How does a protein grip a surface where greasy, polar and charged groups lie side by side? This site on the copper chaperone CopZ from Verrucomicrobiaceae mixes tyrosines, methionine and leucine with serines and glutamates, across helices and loops. A binder has to cover the nonpolar parts without leaving buried polar groups unpaired.

Target sequence: MRSLLSFFLLLSALEAAEPVTRTFYVSGMECGSCVYMVQQSITETKGVTDVNVAQILDSYANVTFDPAVVTEQQIAQAVREAYPLHGTPYLATLKLSVTDYSKNEAKVESLFAEWKKCLKLEVVDRASGSLVVHFLPIELDKKKPSPQGWSVAQWMQAAQKHGLKFKLEQEG

Starting nanobody: QLQLVESGGGLVQAGGSMRLSCAASGSITGYYMGWHRQAPGKQRELVAAIFGGVSIIDDSVKGRFTISRDNTKNTVYLQMNSLKVEDTAVYYCARFNVRHRGDTYWGQGTQVTVSS

Modelled complex:
């Protein structure tokens, strides 16, 4: 009984994480006011502590957040929900590369297929292992906790378990 | 529940001026208020929006259109100067927030026709 409780408490402490900064690539930001709407929507998300949006070359948002409170899926949903000033919705993606993707393609696809209700995986270049994660909509209800959906933490655990090496693309 | 009623549209010659009004049945304080337009065969697009003392003006009408609000009358105005045939559209008033969660209110629209 006490051993199980101690094990549970250790797992809870190990799940507490420092804030992380993630680059989300955002389409649909056509003007400075679009940037403002996206930034404000992300800022209203509980667990987010900083948002820095840029429109140089690729439009992106660097979001700093507590991964114990909010997931990348939930941040992408906040982007999707920003008011579309020009009628075009804002959509966030993550970009990543997987080492030796051609040798691991079926495994990578299988791991992401578990999340097909939350995301769609795009293979940009099989030789370099360049991938894009497209987030599907999740329901936000102010009266209920938002569904967590997919997270990089869940991907990191799966990748480590299966011996996959990867890198998230980051800006700045 | 909230109703937005546009007025002031009609026919105007190119180079002319027109002022649109949007009367709200409830408070507009604390919300974004905006004018969108939809030309035949095109998507509805933002023309101008206002929140507090800050206005957003689309590049296609910058320098010609001005948005303003009177919170005591719950009314938003769009002053349109130097009108062009390309400004011909149905103009819609909207009240919205940062997050688009199905709570945008739209007026029924008012036609603006600019003749050459």
């Amino acid at each position: 009984m006490r051993s199980l409780l101690s094990f549970f408490l250790l797992l809870s402490a190990l799940e507490a994480a420092e804030p992380v900064t993630r680059t989300f690539y955002v389409s649909g930001m056509e003007c400075g006011s679009c940037v403002y709407m996206v930034q404000q929507s992300i800022t209203e998300t509980k667990g987010v502590t900083d948002v820095n949006v840029a429109q140089i070359l690729d439009s992106y948002a660097n979001v700093t957040f507590d991964p114990a409170v909010v997931t990348e899926q939930q941040i992408a949903q906040a982007v999707r929900e920003a008011y579309p000033l020009h009628g075009t919705p804002y959509l966030a993606t993550l970009k990543l590369s997987v080492t030796d993707y051609s040798k691991n393609e079926a495994k990578v696809e299988s791991l992401f297929a578990e999340w097909k209700k939350c995301l769609k995986l795009e293979v940009v270049d099989r030789a370099s292992g360049s991938l894009v994660v497209h987030f599907l909509p999740i329901e936000l209800d102010k009266k209920k906790p938002s569904p967590q959906g997919w997270s990089v933490a869940q991907w990191m655990q799966a990748a480590q378990k299966h011996g996959l090496k990867f890198k998230l693309e980051q800006e700045g | 529940q909230l109703q937005l009623v546009e007025s002031g549209g009609g026919l105007v010659q190119a180079g002319g001026s027109m002022r649109l009004s949007c009367a709200a049945s409830g408070s507009i304080t604390g919300y974004y208020m905006g004018w969108h337009r939809q030309a035949p065969g095109k998507q509805r697009e933002l023309v101008a929006a206002i929140f507090g003392g800050v206005s957003i003006i689309d590049d296609s009408v910058k320098g010609r259109f001005t948005i303003s609000r009177d919170n005591t009358k719950n009314t938003v105005y769009l002053q349109m100067n130097s009108l062009k045939v390309e400004d011909t559209a149905v103009y819609y008033c909207a009240r919205f927030n940062v997050r688009h969660r199905g709570d945008t209110y739209w007026g029924q629209g008012t036609q603006v026709t600019v003749s050459s």

All structures and binding outcomes here are computed rather than measured. Numbering runs sequentially along each chain, not by an antibody scheme, and every swap is made in the binder, on the running best.

Is the V54T and R101P variant a weaker or stronger partner for the target?

Result: Stronger, the prediction suggests. In CDR3, R101 forms a salt bridge with target E81, whereas proline rests against target E81, Y83 and P84, taking over the last two from binder H100. Binder Q43 also gains a hydrogen bond to target T88. Proline may fit this surface and stiffen the loop, but its effect cannot be separated from the CDR2 swap, although position 54 makes no steady contact here. Both swaps carry forward.

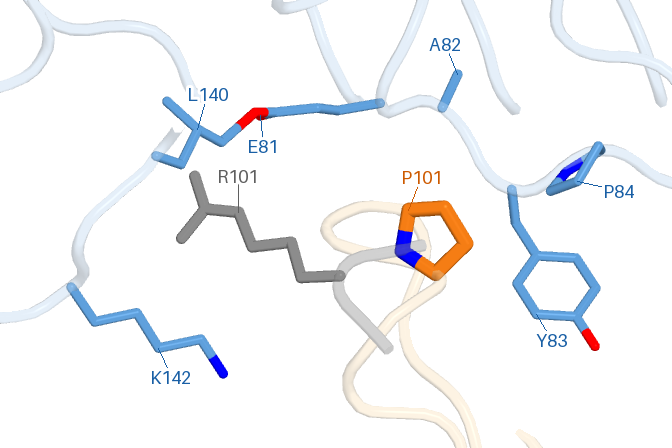
R101P near target E81, Y83 and P84, with the old side chain gray, the new one orange and target residues blue. In every panel, a dashed line is a polar contact in that particular model; only those that persist from model to model count as bonds in the text.

If V98M and P101N were made, would you expect a stronger or weaker binder?

Result: Far weaker in prediction, with no reliable placement on the target. In CDR3, V98 touches target M37 and Q40 and pairs its backbone with that of target Y83. Longer methionine may crowd this spot, and asparagine gives up proline's ring. Either could be responsible, and neither is kept.

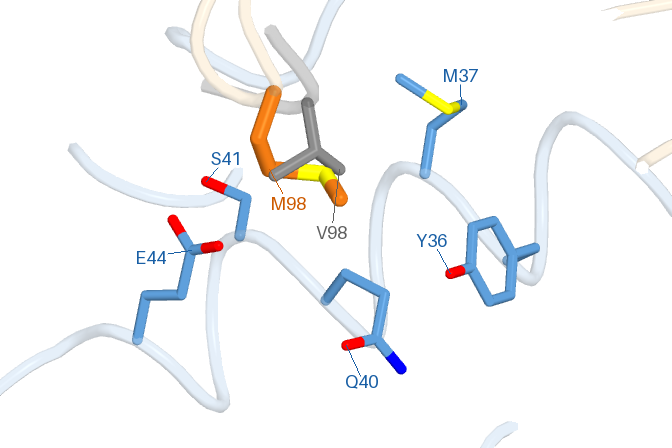
V98M near target M37, Q40 and S41.

How would you describe the impact of I56L and H100G on binding?

Result: Negligible, as modelled. Position 56 in CDR2 shifts from target S33 to Y36. In CDR3, glycine keeps H100's backbone hydrogen bond to target E81, a bond that needs no side chain. The running best stands.

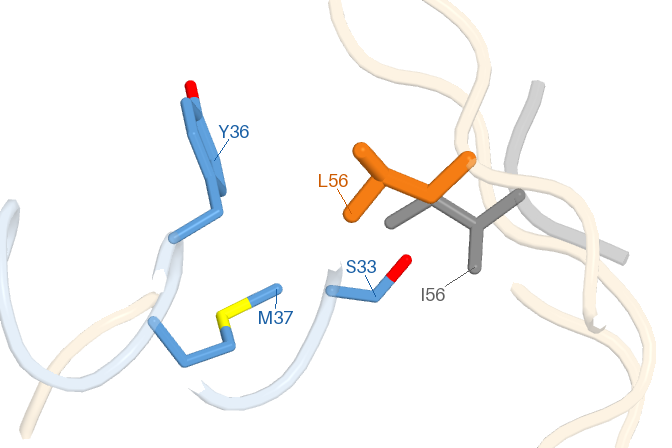
I56L beside target S33, Y36 and M37.

Do Y32F and I56L leave the predicted affinity intact?

Result: No, predicted affinity increases. Position 32 in CDR1 loses its hydroxyl and moves from target M37 to Y36, while L56 reaches target Y36 as well as S33. Nonpolar side chains gathering around that tyrosine plausibly help, though neither swap is tested alone. Both are kept.

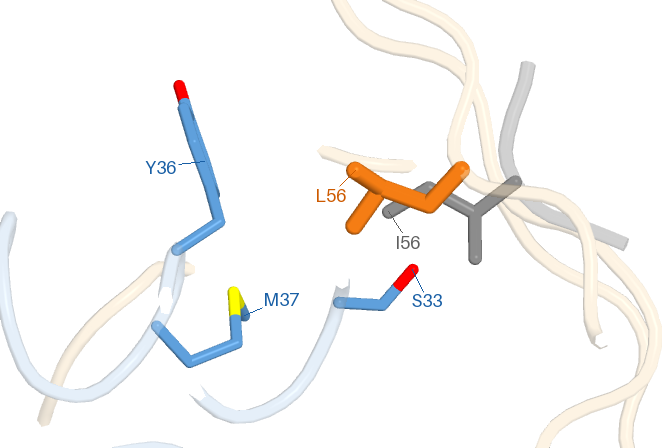
I56L with target S33, Y36 and M37.

True or false: F96I with R99K weakens predicted binding.

Result: True, and greatly; no convincing complex is predicted. In CDR3, F96 lies against target M37 and Y83, while R99 hydrogen-bonds to target S41, touches A78 and forms a salt bridge with E81. The design removes both an aromatic ring and arginine's branched, charged tip, so blame cannot be assigned. It is dropped.

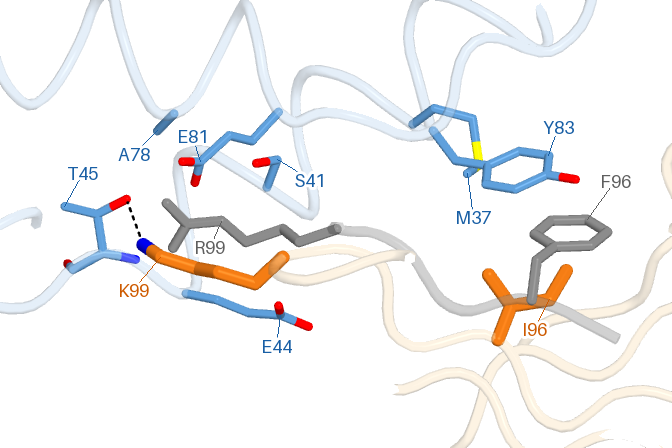
F96I and R99K among target M37, S41, E81 and Y83.

Is the G53S variant a weaker or stronger partner?

Result: Apparently neither, by prediction. This CDR2 position has no steady target contact as glycine or serine, so the added hydroxyl seems to have little to do. Glycine stays.

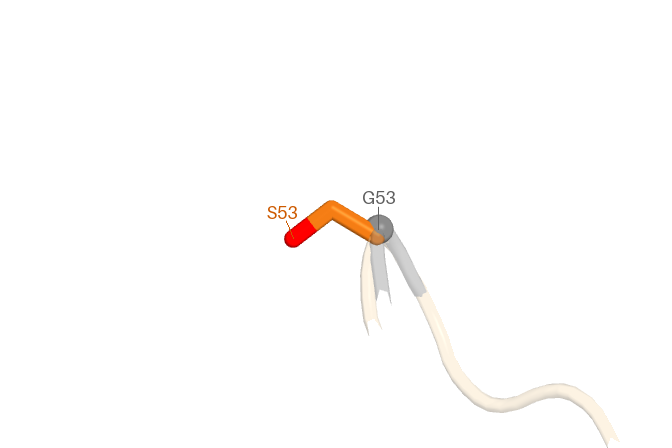
G53S, with no target residue close enough to draw.

If V98N were made, would you call the result a stronger or weaker binder?

Result: Weaker, as computed. Valine sits against target Q40, S41 and E44. Asparagine instead hydrogen-bonds to target Q40 and the backbones of M37 and Y83, but binder H100 loses its backbone bond to target E81. The new bonds may not repay the cost of stripping water from the amide and disturbing the loop. Valine stays.

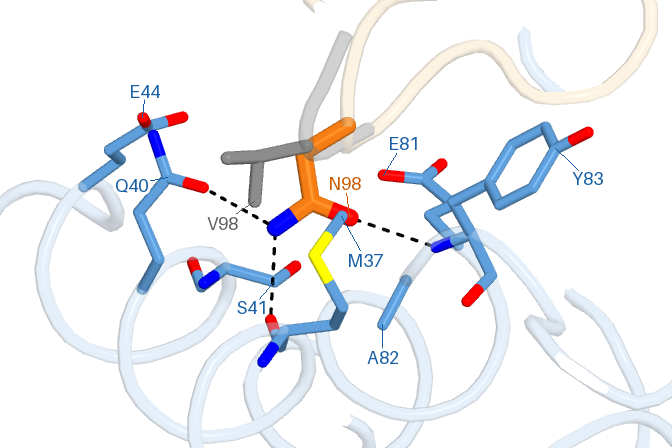
V98N among target M37, Q40, S41 and Y83.

How would you describe the impact of F96L?

Result: Strongly negative in prediction, with no dependable binding arrangement. Leucine is still hydrophobic, so greasiness alone seems insufficient against target M37 and Y83. A flat ring probably suits the methionine sulfur and the tyrosine better. F96 is retained.

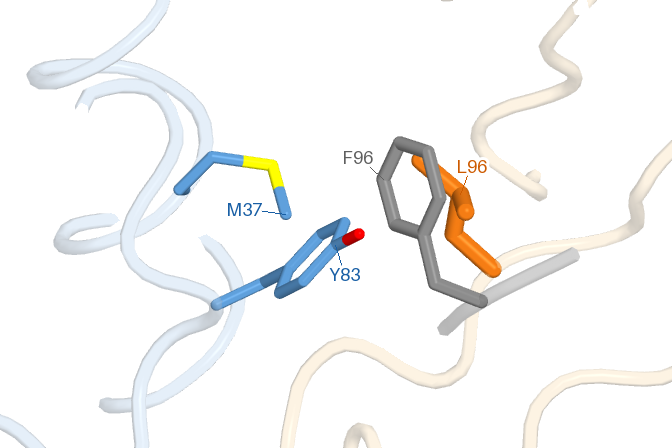
F96L beside target M37 and Y83.

Does F96Y leave the modelled affinity intact?

Result: No, modelled affinity drops sharply, and the binder cannot be placed with confidence. Tyrosine keeps the ring that meets target M37 and Y83, adding only a hydroxyl. That group may lack room or a hydrogen-bond partner. The swap is discarded.

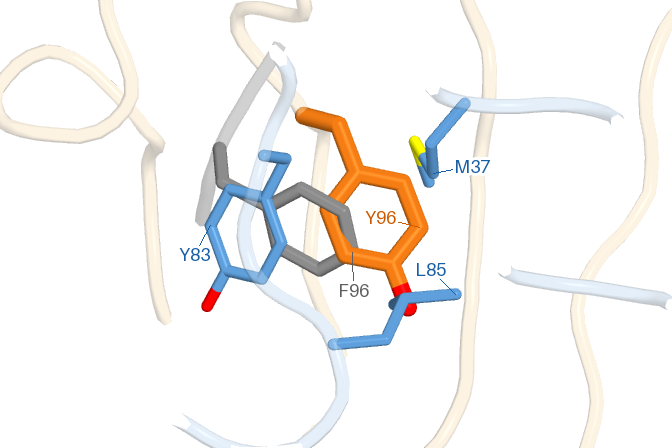
F96Y beside target M37, Y83 and L85.

True or false: L56G with R99K makes a weaker binder.

Result: True, it is predicted to be far weaker, with no settled complex. Glycine removes the side chain covering target S33 and Y36, while lysine alters the group facing target S41 and E81. Either loss could matter, and neither swap is kept.

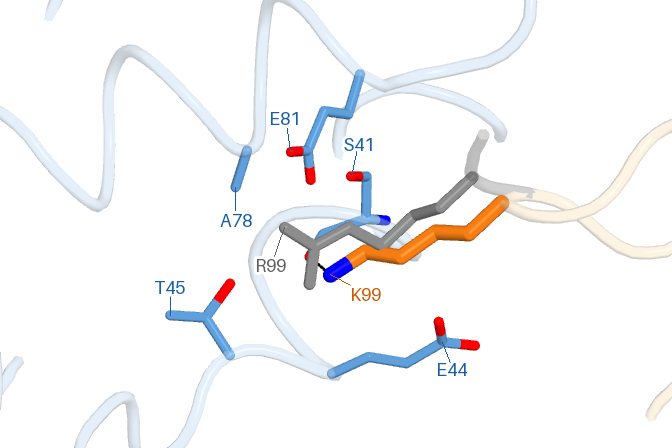
R99K near target S41, A78 and E81.

Is the F96T variant a weaker or stronger partner?

Result: Much weaker, it appears, as no credible complex is predicted. Small, polar threonine probably cannot span target M37 and Y83. Together with the leucine and tyrosine designs, this suggests a need for phenylalanine's shape and its nonpolar character. F96 stays.

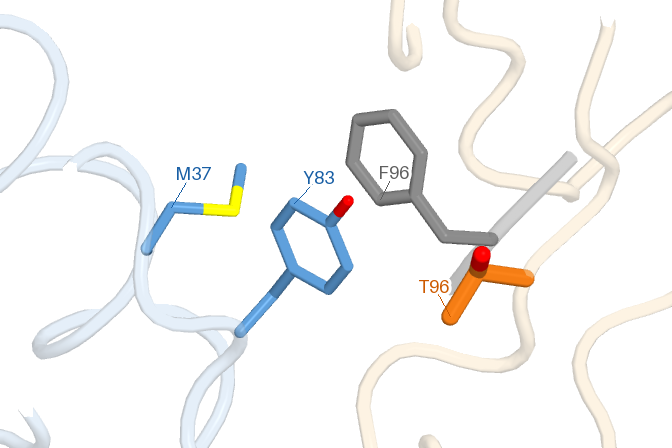
F96T beside target M37 and Y83.

If T54D and R99K were made, would you expect a stronger or weaker binder?

Result: Weaker, by prediction. In the running best, T54 touches target Y36, a contact that aspartate loses. K99 hydrogen-bonds to target T45 and the S41 backbone, but lacks arginine's contact with A78 and salt bridge with E81. Equal charge does not guarantee equal contacts, though either swap may cause the decline. Both are dropped.

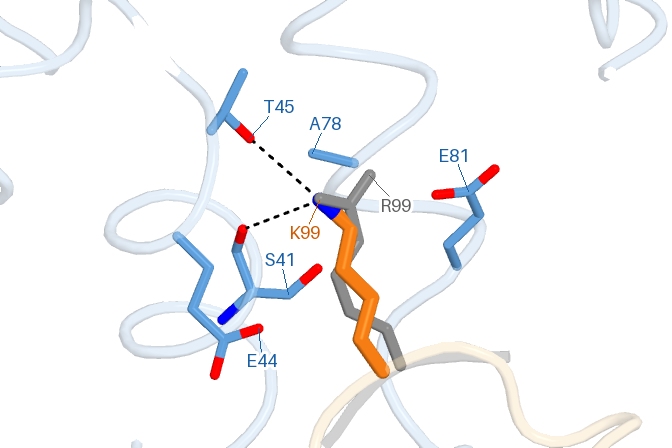
R99K near target S41, T45 and E81.

How would you describe the impact of G102D?

Result: Most likely negligible, according to the prediction. Neither residue at this CDR3 position steadily contacts the target, which may be why the added charge is tolerated. The running best is unchanged.

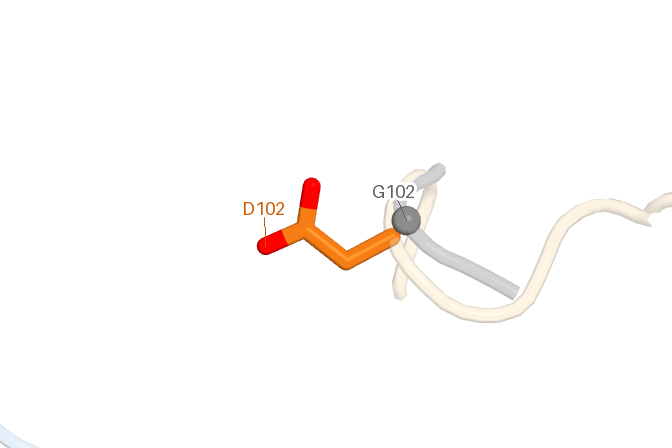
G102D, with no target residue near enough to show.

Does H100K leave the computed affinity intact?

Result: No, computed affinity drops. The backbone bond to target E81 survives, but lysine brings a positive charge close to target K142. Repulsion is the likely cost, consistent with uncharged glycine being tolerated here in an earlier design. H100 stays.

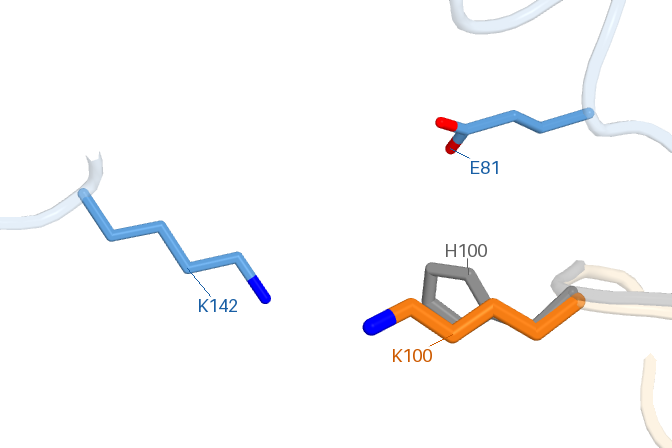
H100K near target E81 and K142.

True or false: F32M makes the nanobody a weaker binder.

Result: True, it is expected to be weaker. Phenylalanine leans on target Y36, whereas methionine meets target M37 instead. A flexible chain probably substitutes poorly for contact between aromatic rings. F32 is retained.

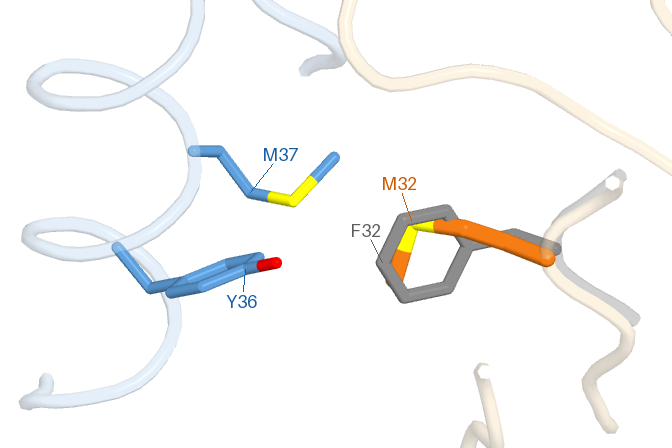
F32M beside target Y36 and M37.

Is the F51K variant a weaker or stronger partner?

Result: Stronger, as modelled. This CDR2 swap replaces an aromatic side chain with a charged one, but neither steadily touches the target, so the contacts do not explain the gain. F51K joins the running best.

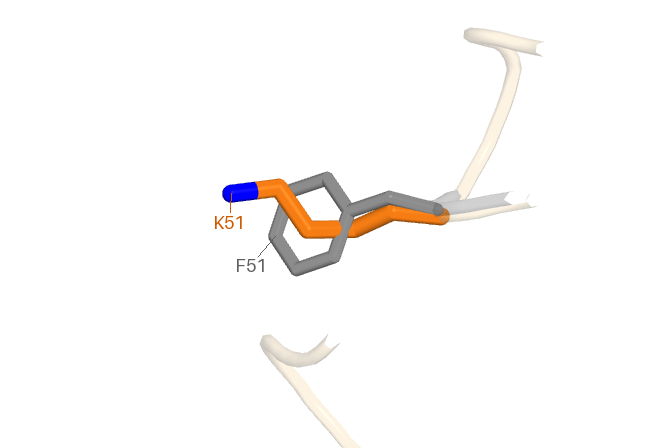
F51K, with no target residue close enough to draw.

If N97V were made, would you call the result a stronger or weaker binder?

Result: Neither; predicted binding is comparable to before. In CDR3, N97 only grazes target M37 and Y83, and valine just brushes Y83. Elsewhere, binder R99 trades its contacts with target S41 for one with E81, and binder E45 loses a hydrogen bond to target H86, with little net effect. N97 stays.

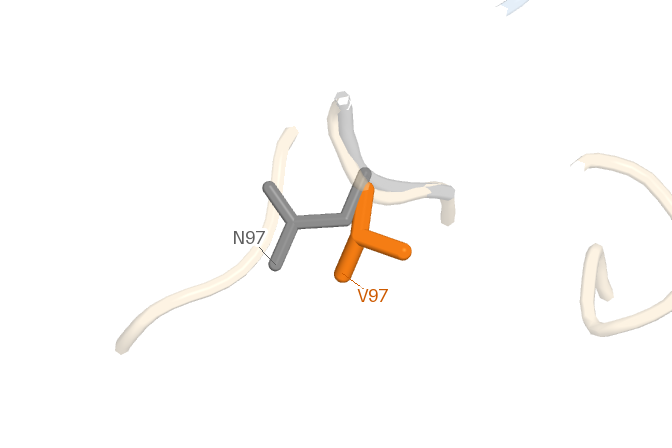
N97V, with no target residue near enough to show.

How would you describe the impact of F96L with R99K?

Result: Strongly negative in prediction, leaving no trustworthy complex. In the running best, F96 contacts target M37, Y83 and L85, and R99 hydrogen-bonds to target S41. F96L alone has a similar outcome in an earlier design, so it may suffice to explain this one. Neither swap is kept.

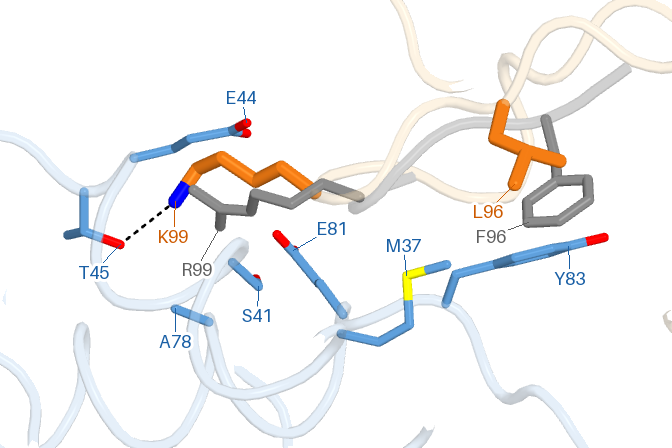
F96L and R99K among target M37, S41, E81 and Y83.

The best design overall carries Y32F, F51K, V54T, I56L and R101P. It is predicted to bind far better than the start, although confidence in its modelled interface is moderate.

Final sequence: QLQLVESGGGLVQAGGSMRLSCAASGSITGYFMGWHRQAPGKQRELVAAIKGGTSLIDDSVKGRFTISRDNTKNTVYLQMNSLKVEDTAVYYCARFNVRHPGDTYWGQGTQVTVSS

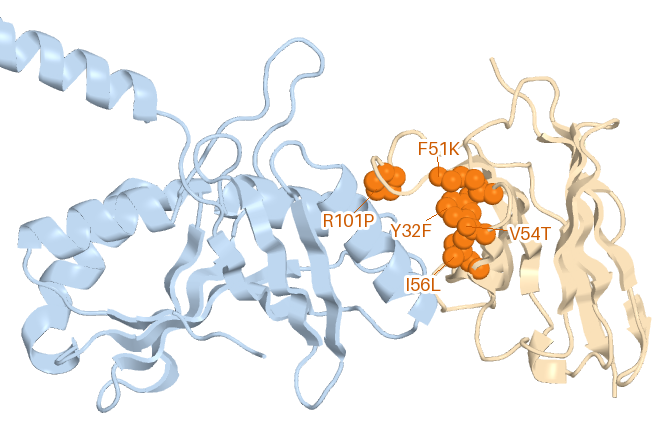
The final complex, with the target pale blue, the binder pale orange and side chains that differ from the start as orange spheres.

The predictions favor a binder whose CDR3 carries the interface. The clearest preference is phenylalanine at 96, against target M37, Y83 and L85. Compact, nonpolar valine suits 98, and the backbones of 98 and 100 bond to target Y83 and E81. Arginine at 99, by target S41, and proline at 101, against target Y83 and P84, are also favored, though only on the evidence of paired swaps.

Around target Y36, the favored design places an aromatic ring at binder position 32, threonine at 54 and leucine at 56. Binder framework residues H36, Q43, E45 and L46 add hydrogen bonds along the target loop from Y83 to T88, but remain untested, and lysine is preferred at 51 for no evident reason. The predictions argue against shrinking or hydroxylating F96, putting a polar amide at 98, giving up the ring at 32, or placing a positive charge at 100 beside target K142.